Target, the PilZ domain-containing protein from Pseudomonas: MGQLDQQYSEKRDFIRMTVDAEVTATARGQRIQATCHDLSGNGIQLRAKCDWALGEKVEVHLPSHSQELADYNAMTEVVRVEELPDGYRILGLSVIRP

Starting nanobody (VHH), numbered sequentially along the chain: EVQLVESGGGLVQPGGSLRLSCAASGRTDSLDAMAWFRQAPGQEREFVAGIFIFIEFPLYADSVRGRFTNSRDNSKNTLYLQMNSLRAEDTAVYYCAADDEGSDSDVRDPESWQYWGQGTLVTVSS

A model of the two together, with the target as the first chain:
Amino acid sequence: MGQLDQQYSEKRDFIRMTVDAEVTATARGQRIQATCHDLSGNGIQLRAKCDWALGEKVEVHLPSHSQELADYNAMTEVVRVEELPDGYRILGLSVIRP
Amino acid sequence: EVQLVESGGGLVQPGGSLRLSCAASGRTDSLDAMAWFRQAPGQEREFVAGIFIFIEFPLYADSVRGRFTNSRDNSKNTLYLQMNSLRAEDTAVYYCAADDEGSDSDVRDPESWQYWGQGTLVTVSS
């Protein structure tokens, strides 16, 4: 389990929780597994093998860490992309409020 | 400019339950996160549970996962901590915390939080 590198995470105005959690992300009908590196009240950073670009609408399913709570779904928009080797990307996602 | 007031602490037997409340007042519309911490005598203040307000996503320390439930009444800006199956090691002063101005720091670090309540004592004793 890797620790998020502070340098490639965009700084946010929100307090955050650095995690290494498996999540499901869906865009354009394509569902993939991704790793959530951190989350805050307004943003999610994922690492995933994908070709999604700035402006893509991505639904993220975040599993609850509490067995007493339902899983959470968030609709997001890609606001940052960093290319990684082997088809991976780091996506900065901004949570869209309903 | 934000005030936090905890309530609901008390004496309870092992295996019992308590519900803590934290009422937030003042300029609460900019809050992005709230949390519960606890401190037992001779120990450092310890993260218990938190919530990201906008996405309503709760977070828990491993020691309380499955026993405590963190929830929020959006209309009243009140954070609740339902504590079930209480144990002697849960004895502590419980503090409410809130944040409206982000930093490059983690929710589990007490120094990341700007606003604190006065604390409410929970004693778990037979």

All structures and outcomes described here were predicted by a model, and none was measured in an experiment.

## Mutant 1: I55L+S105G

In the starting design, the first template, CDR2 residue I55 rested against target Y72 and V95, and CDR3 residue S105 shared a backbone hydrogen bond with target R16. Predicted affinity after I55L+S105G was maintained, and the template stayed. L55 touched target L39 and V95 and bonded to Y72 through its backbone, while binder S103 gained a backbone bond with target F14. G105 kept the R16 bond, which needs no side chain.

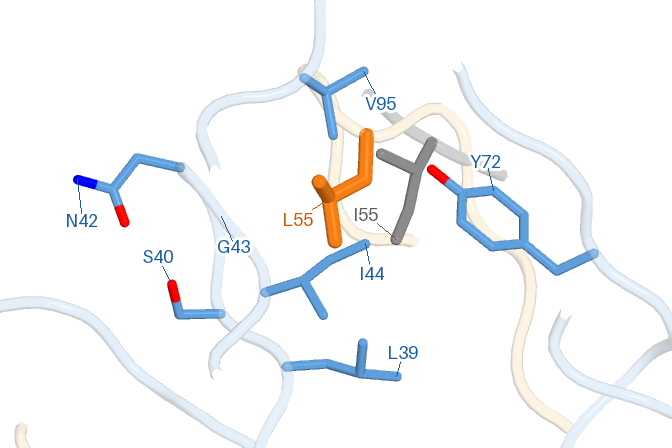
I55L near target L39, Y72 and V95, with the old side chain gray, the new one orange and target residues blue. Dashes in these pictures mark polar contacts in a single prediction; the text counts only contacts that most of the models share.

## Mutant 2: F52W+P58N

In CDR2, F52 lay against target I15 to M17 and L39 to G41, while P58 had no lasting contact. Relative to the template, F52W+P58N did not appreciably alter the modelled association and was dropped. W52 covered much the same patch and hydrogen-bonded to the backbone of target I15, and N58 grazed target L69. Either aromatic ring seemed to fit.

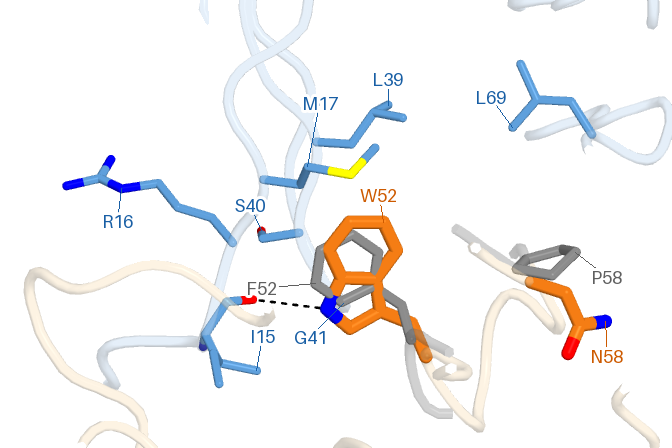
F52W+P58N with target I15 to M17, L39 to G41 and L69.

## Mutant 3: F54R+V107I

F54 in CDR2 leaned on target R97. V107 in CDR3 contacted target I15 to M17, pairing backbones with R16. The prediction placed F54R+V107I above the template, which it replaced. R54 brushed target G41 and P98, I107 kept I15 and R16, and binder E56 settled against target P98. Greater hydrophobic bulk at 107 or the added E56 contact may have helped, but neither swap was tested alone.

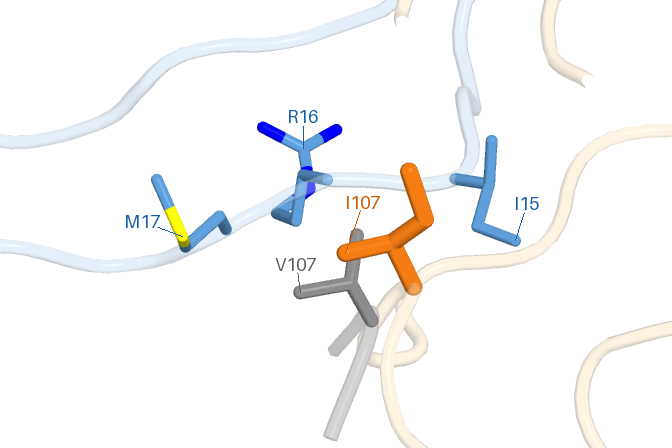
V107I beside target I15, R16 and M17.

## Mutant 4: D32Y

D32 in CDR1 sat against target F14. The D32Y variant was predicted to be a far worse binder than the template and was discarded. It could not be placed reliably on the target, possibly because a bulky ring did not fit where the short aspartate had been.

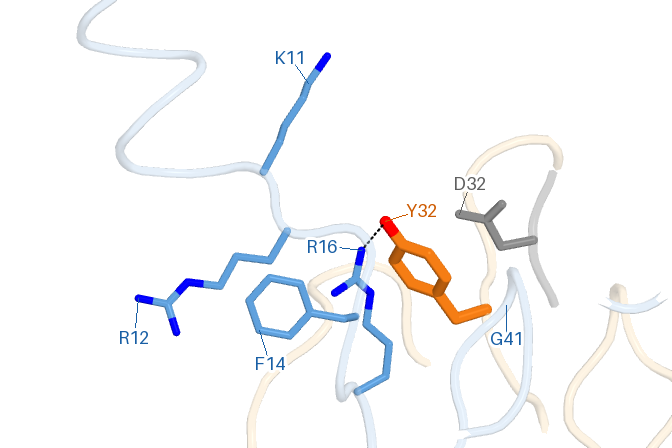
D32Y near target R12, F14 and G41.

## Mutant 5: D106A

D106 in CDR3 only skimmed target I15 to T18. Following D106A, computed affinity fell far below that of the template, which was kept. No dependable binding geometry emerged. Such light contacts did not explain the loss, though the aspartate may have helped shape the loop.

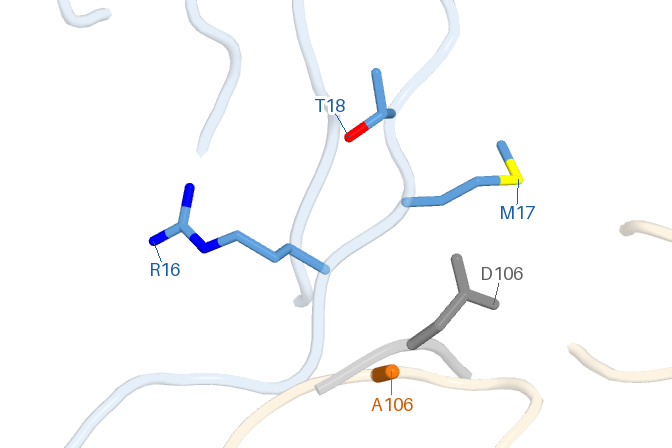
D106A alongside target R16, M17 and T18.

## Mutant 6: I55L

Binder I55 now touched target L39 and V95, its backbone hydrogen-bonded to Y72. On its own, I55L strengthened the predicted association and entered the template. L55 kept those contacts and added target G43. Binder R54 bonded to the backbone of target G41, and binder I107 reached target M17. Leucine branches farther from the backbone and perhaps suited this hydrophobic patch better, although no gain had appeared when it accompanied S105G on the starting design.

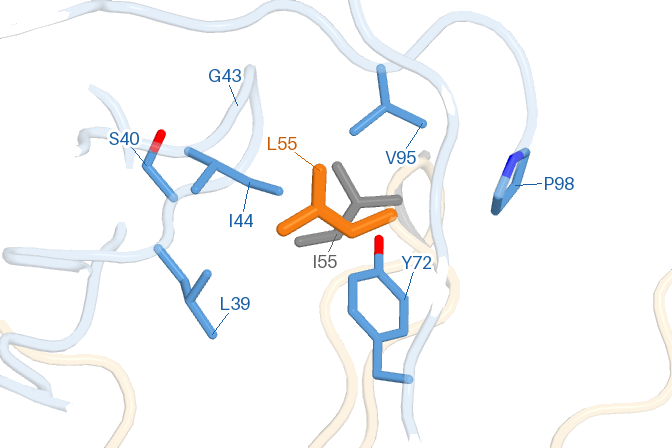
I55L among target L39, G43, Y72 and V95.

## Mutant 7: L55F+D106N

Binder L55 occupied the patch formed by target L39, G43 and V95, and binder D106 grazed target I15 to M17. Modelling put L55F+D106N far below the template, and the pair was dropped. The complex had no trustworthy arrangement. Phenylalanine may have crowded the patch, or removing the charge at 106 may have hurt, which would agree with D106A.

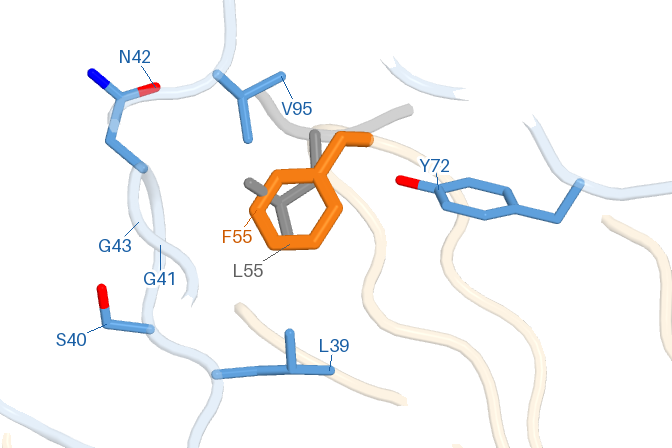
L55F with target L39, G43, Y72 and V95.

## Mutant 8: L55Q+S103R

Binder L55 lay on target L39, G43 and V95, while S103 in CDR3 lightly met target D13 to I15. L55Q+S103R was expected to bind far worse than the template and was not kept. The nanobody shifted: Q55 retained V95 and bonded to the backbone of target S40, and R103 only brushed D13. Binder E56 lost target P98, though binder R108 gained a bond to target T18. A polar amide probably suited the hydrophobic patch poorly, but S103R could also have contributed.

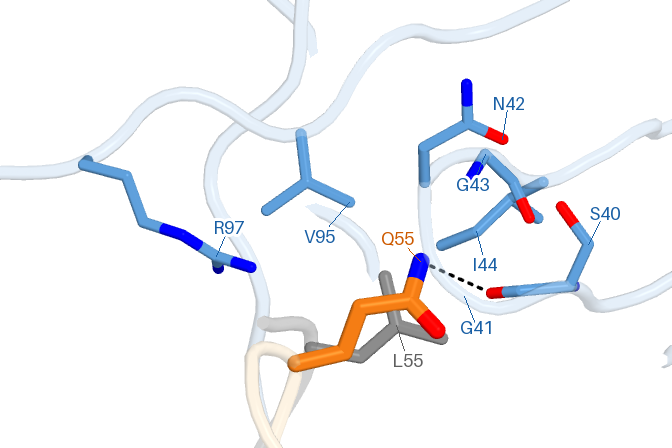
L55Q near target S40, G43 and V95.

## Mutant 9: S105G

Binder S105 met target R16 backbone to backbone. With S105G, modelled affinity held at about the level of the template, which stayed. That bond survived, and binder S103 gained backbone bonds with target F14 and I15. Binder D104 traded its salt bridge with R16 for a backbone hydrogen bond, so gains and losses may have cancelled.

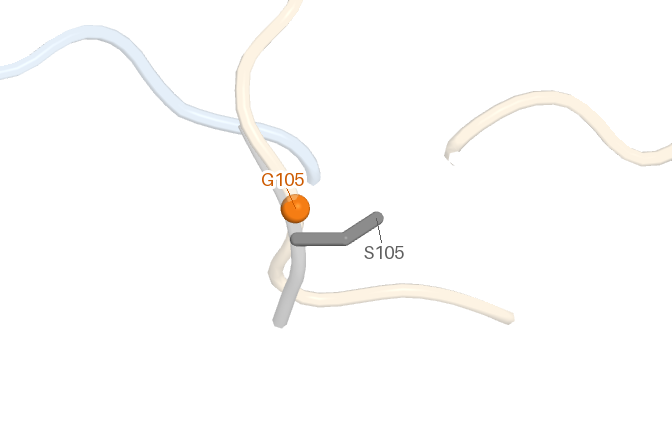
S105G, with no target residue close enough to draw.

## Mutant 10: R54H+D99M

Binder R54 bonded to the backbone of target G41 and lay near the like charge of target R12. D99 in CDR3 touched target I15. Relative to the template, R54H+D99M greatly weakened the computed association and was discarded. The H54 backbone bonded to target R97 and M99 still met I15, but the nanobody moved. Binder E56, I107 and S112 lost their packing against target P98, R16 and I15, respectively, a likely cost that could not be assigned to either swap.

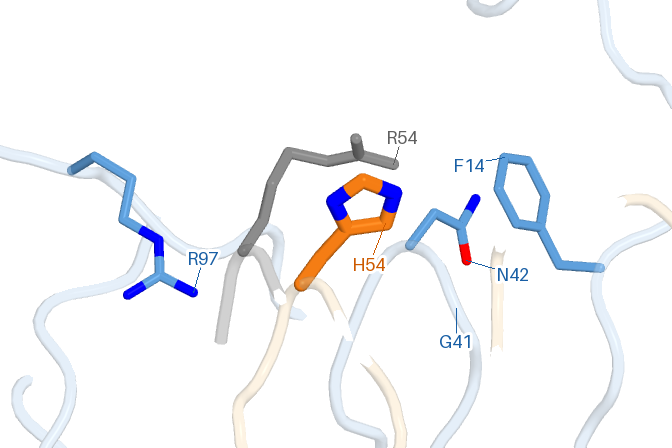
R54H with target F14, G41, N42 and R97.

## Mutant 11: D32I+F52P

Binder D32 touched target F14 and formed a salt bridge with R12, while binder F52 spanned target I15 to M17, L39 and S40. D32I+F52P ranked far below the template in the prediction and was dropped. No convincing placement was found. Losing the salt bridge or the broad aromatic contact could have been responsible, and proline may also have distorted CDR2.

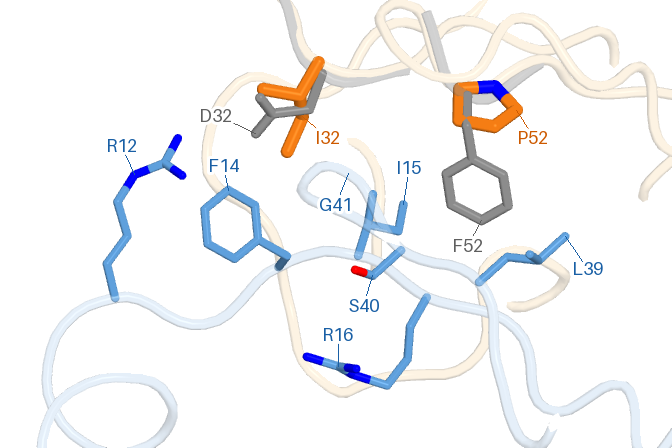
D32I+F52P laid onto the earlier design's pose, near target R12, F14, I15 and L39.

## Mutant 12: E56I

E56 in CDR2 rested on target P98. The E56I variant was a far worse predicted binder than the template, so glutamate stayed. I56 left P98 and made only glancing contact with target Y72. The branched, uncharged side chain may have lacked the reach or polarity suited to this spot.

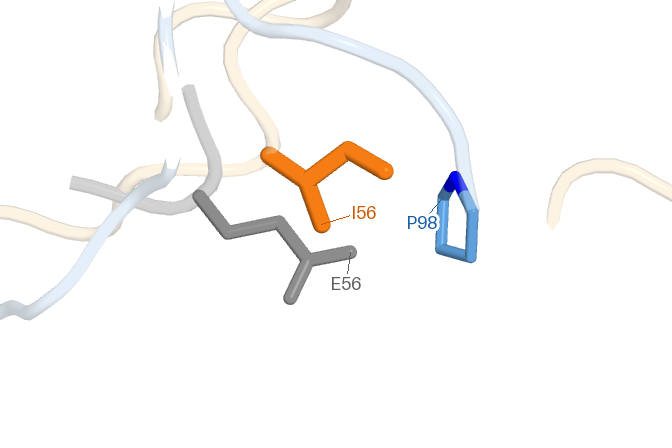
E56I beside target P98.

## Mutant 13: D104S+I107Y

In CDR3, D104 formed a salt bridge with target R16 but also pressed against the like-charged target D13. I107 contacted target I15 to M17. Predicted affinity increased following D104S+I107Y, and this mutant became the template. S104 hydrogen-bonded to R16, and Y107 kept M17 and the backbone bond with R16. Binder D32 gained target G41, while binder R54 and R108 lost target G41 and M17, respectively. Serine plausibly relieved charge repulsion while still holding R16, but its effect was not separated from that of tyrosine.

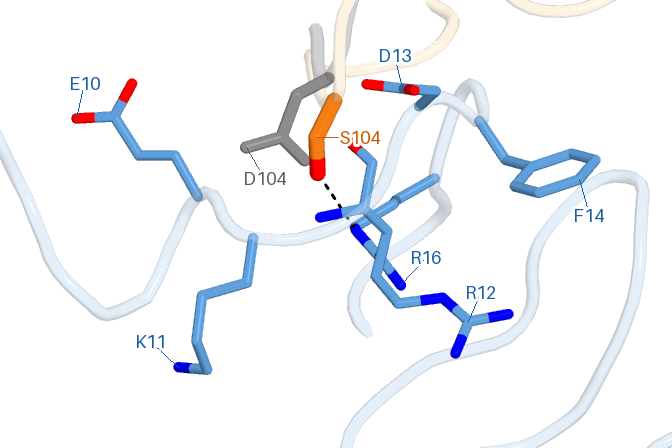
D104S near target R12, D13, F14 and R16.

## Mutant 14: E101D

E101 in CDR3 scarcely reached target D13. E101D left the modelled association essentially unchanged, and the template stood. D101 grazed target R12 and D13, suggesting that the length of this peripheral acid mattered little.

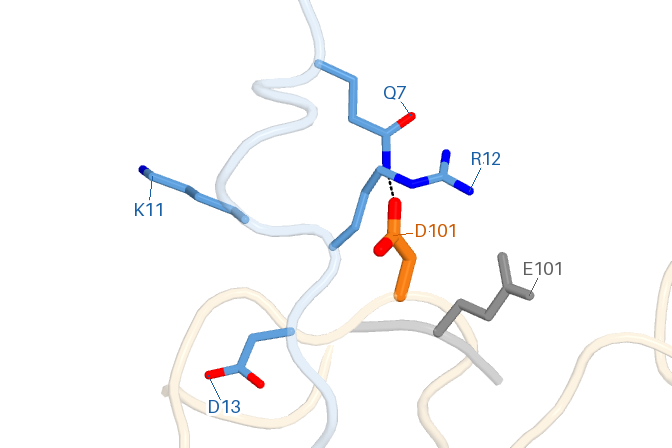
E101D with target Q7, K11, R12 and D13.

## Mutant 15: D32L+E101D

Binder D32 lay against target F14 and G41, and binder E101 skimmed target D13. The computation placed D32L+E101D far below the template, and it was rejected. L32 kept G41 but lost F14, which D101 only brushed, and binder L55 added target S40. Since E101D alone had been neutral, D32L was the likely cause, consistent with a preference for a small acidic residue there.

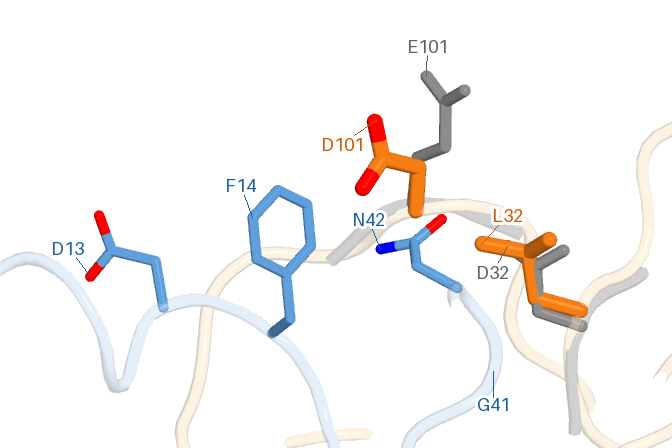
D32L+E101D near target D13, F14, G41 and N42.

## Mutant 16: E56Y+F57M

In CDR2, E56 touched target P98, and F57 nestled among target M17, L39, L62 and Y72. E56Y+F57M was modelled as a much poorer binder than the template and was dropped. Y56 met target V95 and P98, M57 kept only L39 and Y72, and binder F52 lost target G41. Methionine may have filled the hydrophobic site less fully, though E56I suggested that losing the glutamate could itself be costly.

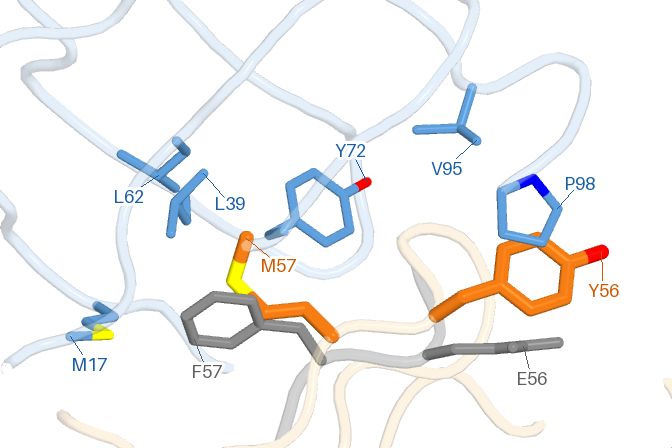
E56Y+F57M among target M17, L39, L62, Y72, V95 and P98.

## Mutant 17: E101D+S105G

Binder E101 lay at the edge of target D13, and binder S105 paired backbones with target R16. Expected affinity after E101D+S105G was about that of the template, and neither swap was adopted. D101 contacted target F14 and G105 kept its bond. A backbone bond formed between binder S103 and F14 as one between binder G102 and D13 disappeared, apparently an even trade.

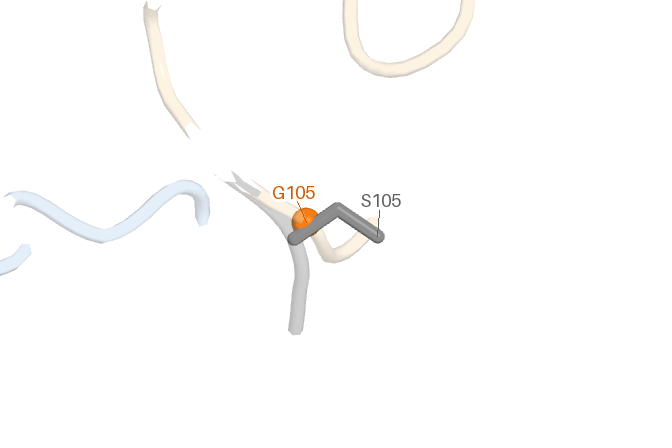
S105G, with no target residue near enough to be shown.

## What the predictions favored

The best design was mutant 13, carrying F54R+I55L+D104S+I107Y, with position 107 reached by way of V107I. It was predicted to bind far better than the starting nanobody, with moderate confidence in its interface.

Final sequence: EVQLVESGGGLVQPGGSLRLSCAASGRTDSLDAMAWFRQAPGQEREFVAGIFIRLEFPLYADSVRGRFTNSRDNSKNTLYLQMNSLRAEDTAVYYCAADDEGSSSDYRDPESWQYWGQGTLVTVSS

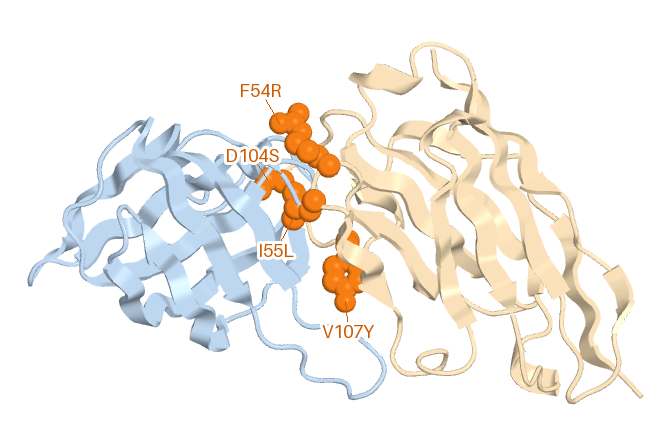
The whole final complex, with the target pale blue, the binder pale orange and side chains that differ from the start as orange spheres.

The predictions favored a hydrophobic CDR2 face over target M17, L39, Y72 and V95: an aromatic ring at binder position 52, leucine at 55 and phenylalanine at 57, flanked by R54 near target N42 and E56 on target P98. Of the adopted swaps, only I55L showed its benefit in isolation.

In CDR3, they favored backbone pairing of binder positions 105 and 107 with target R16, with binder D99, S112 and W113 around target I15. Serine or glycine served at 105, and either acid at 101. A small, neutral hydrogen-bonding residue at 104, near target D13 and R16, did well together with tyrosine at 107.

The predictions argued most directly against replacing binder D32, E56 or D106 with hydrophobic or aromatic residues, even where their contacts looked modest. F52P, L55F, L55Q, F57M, R54H, D99M, S103R and D106N were also disfavored, but each appeared only in a double mutant, so its individual cost remained uncertain.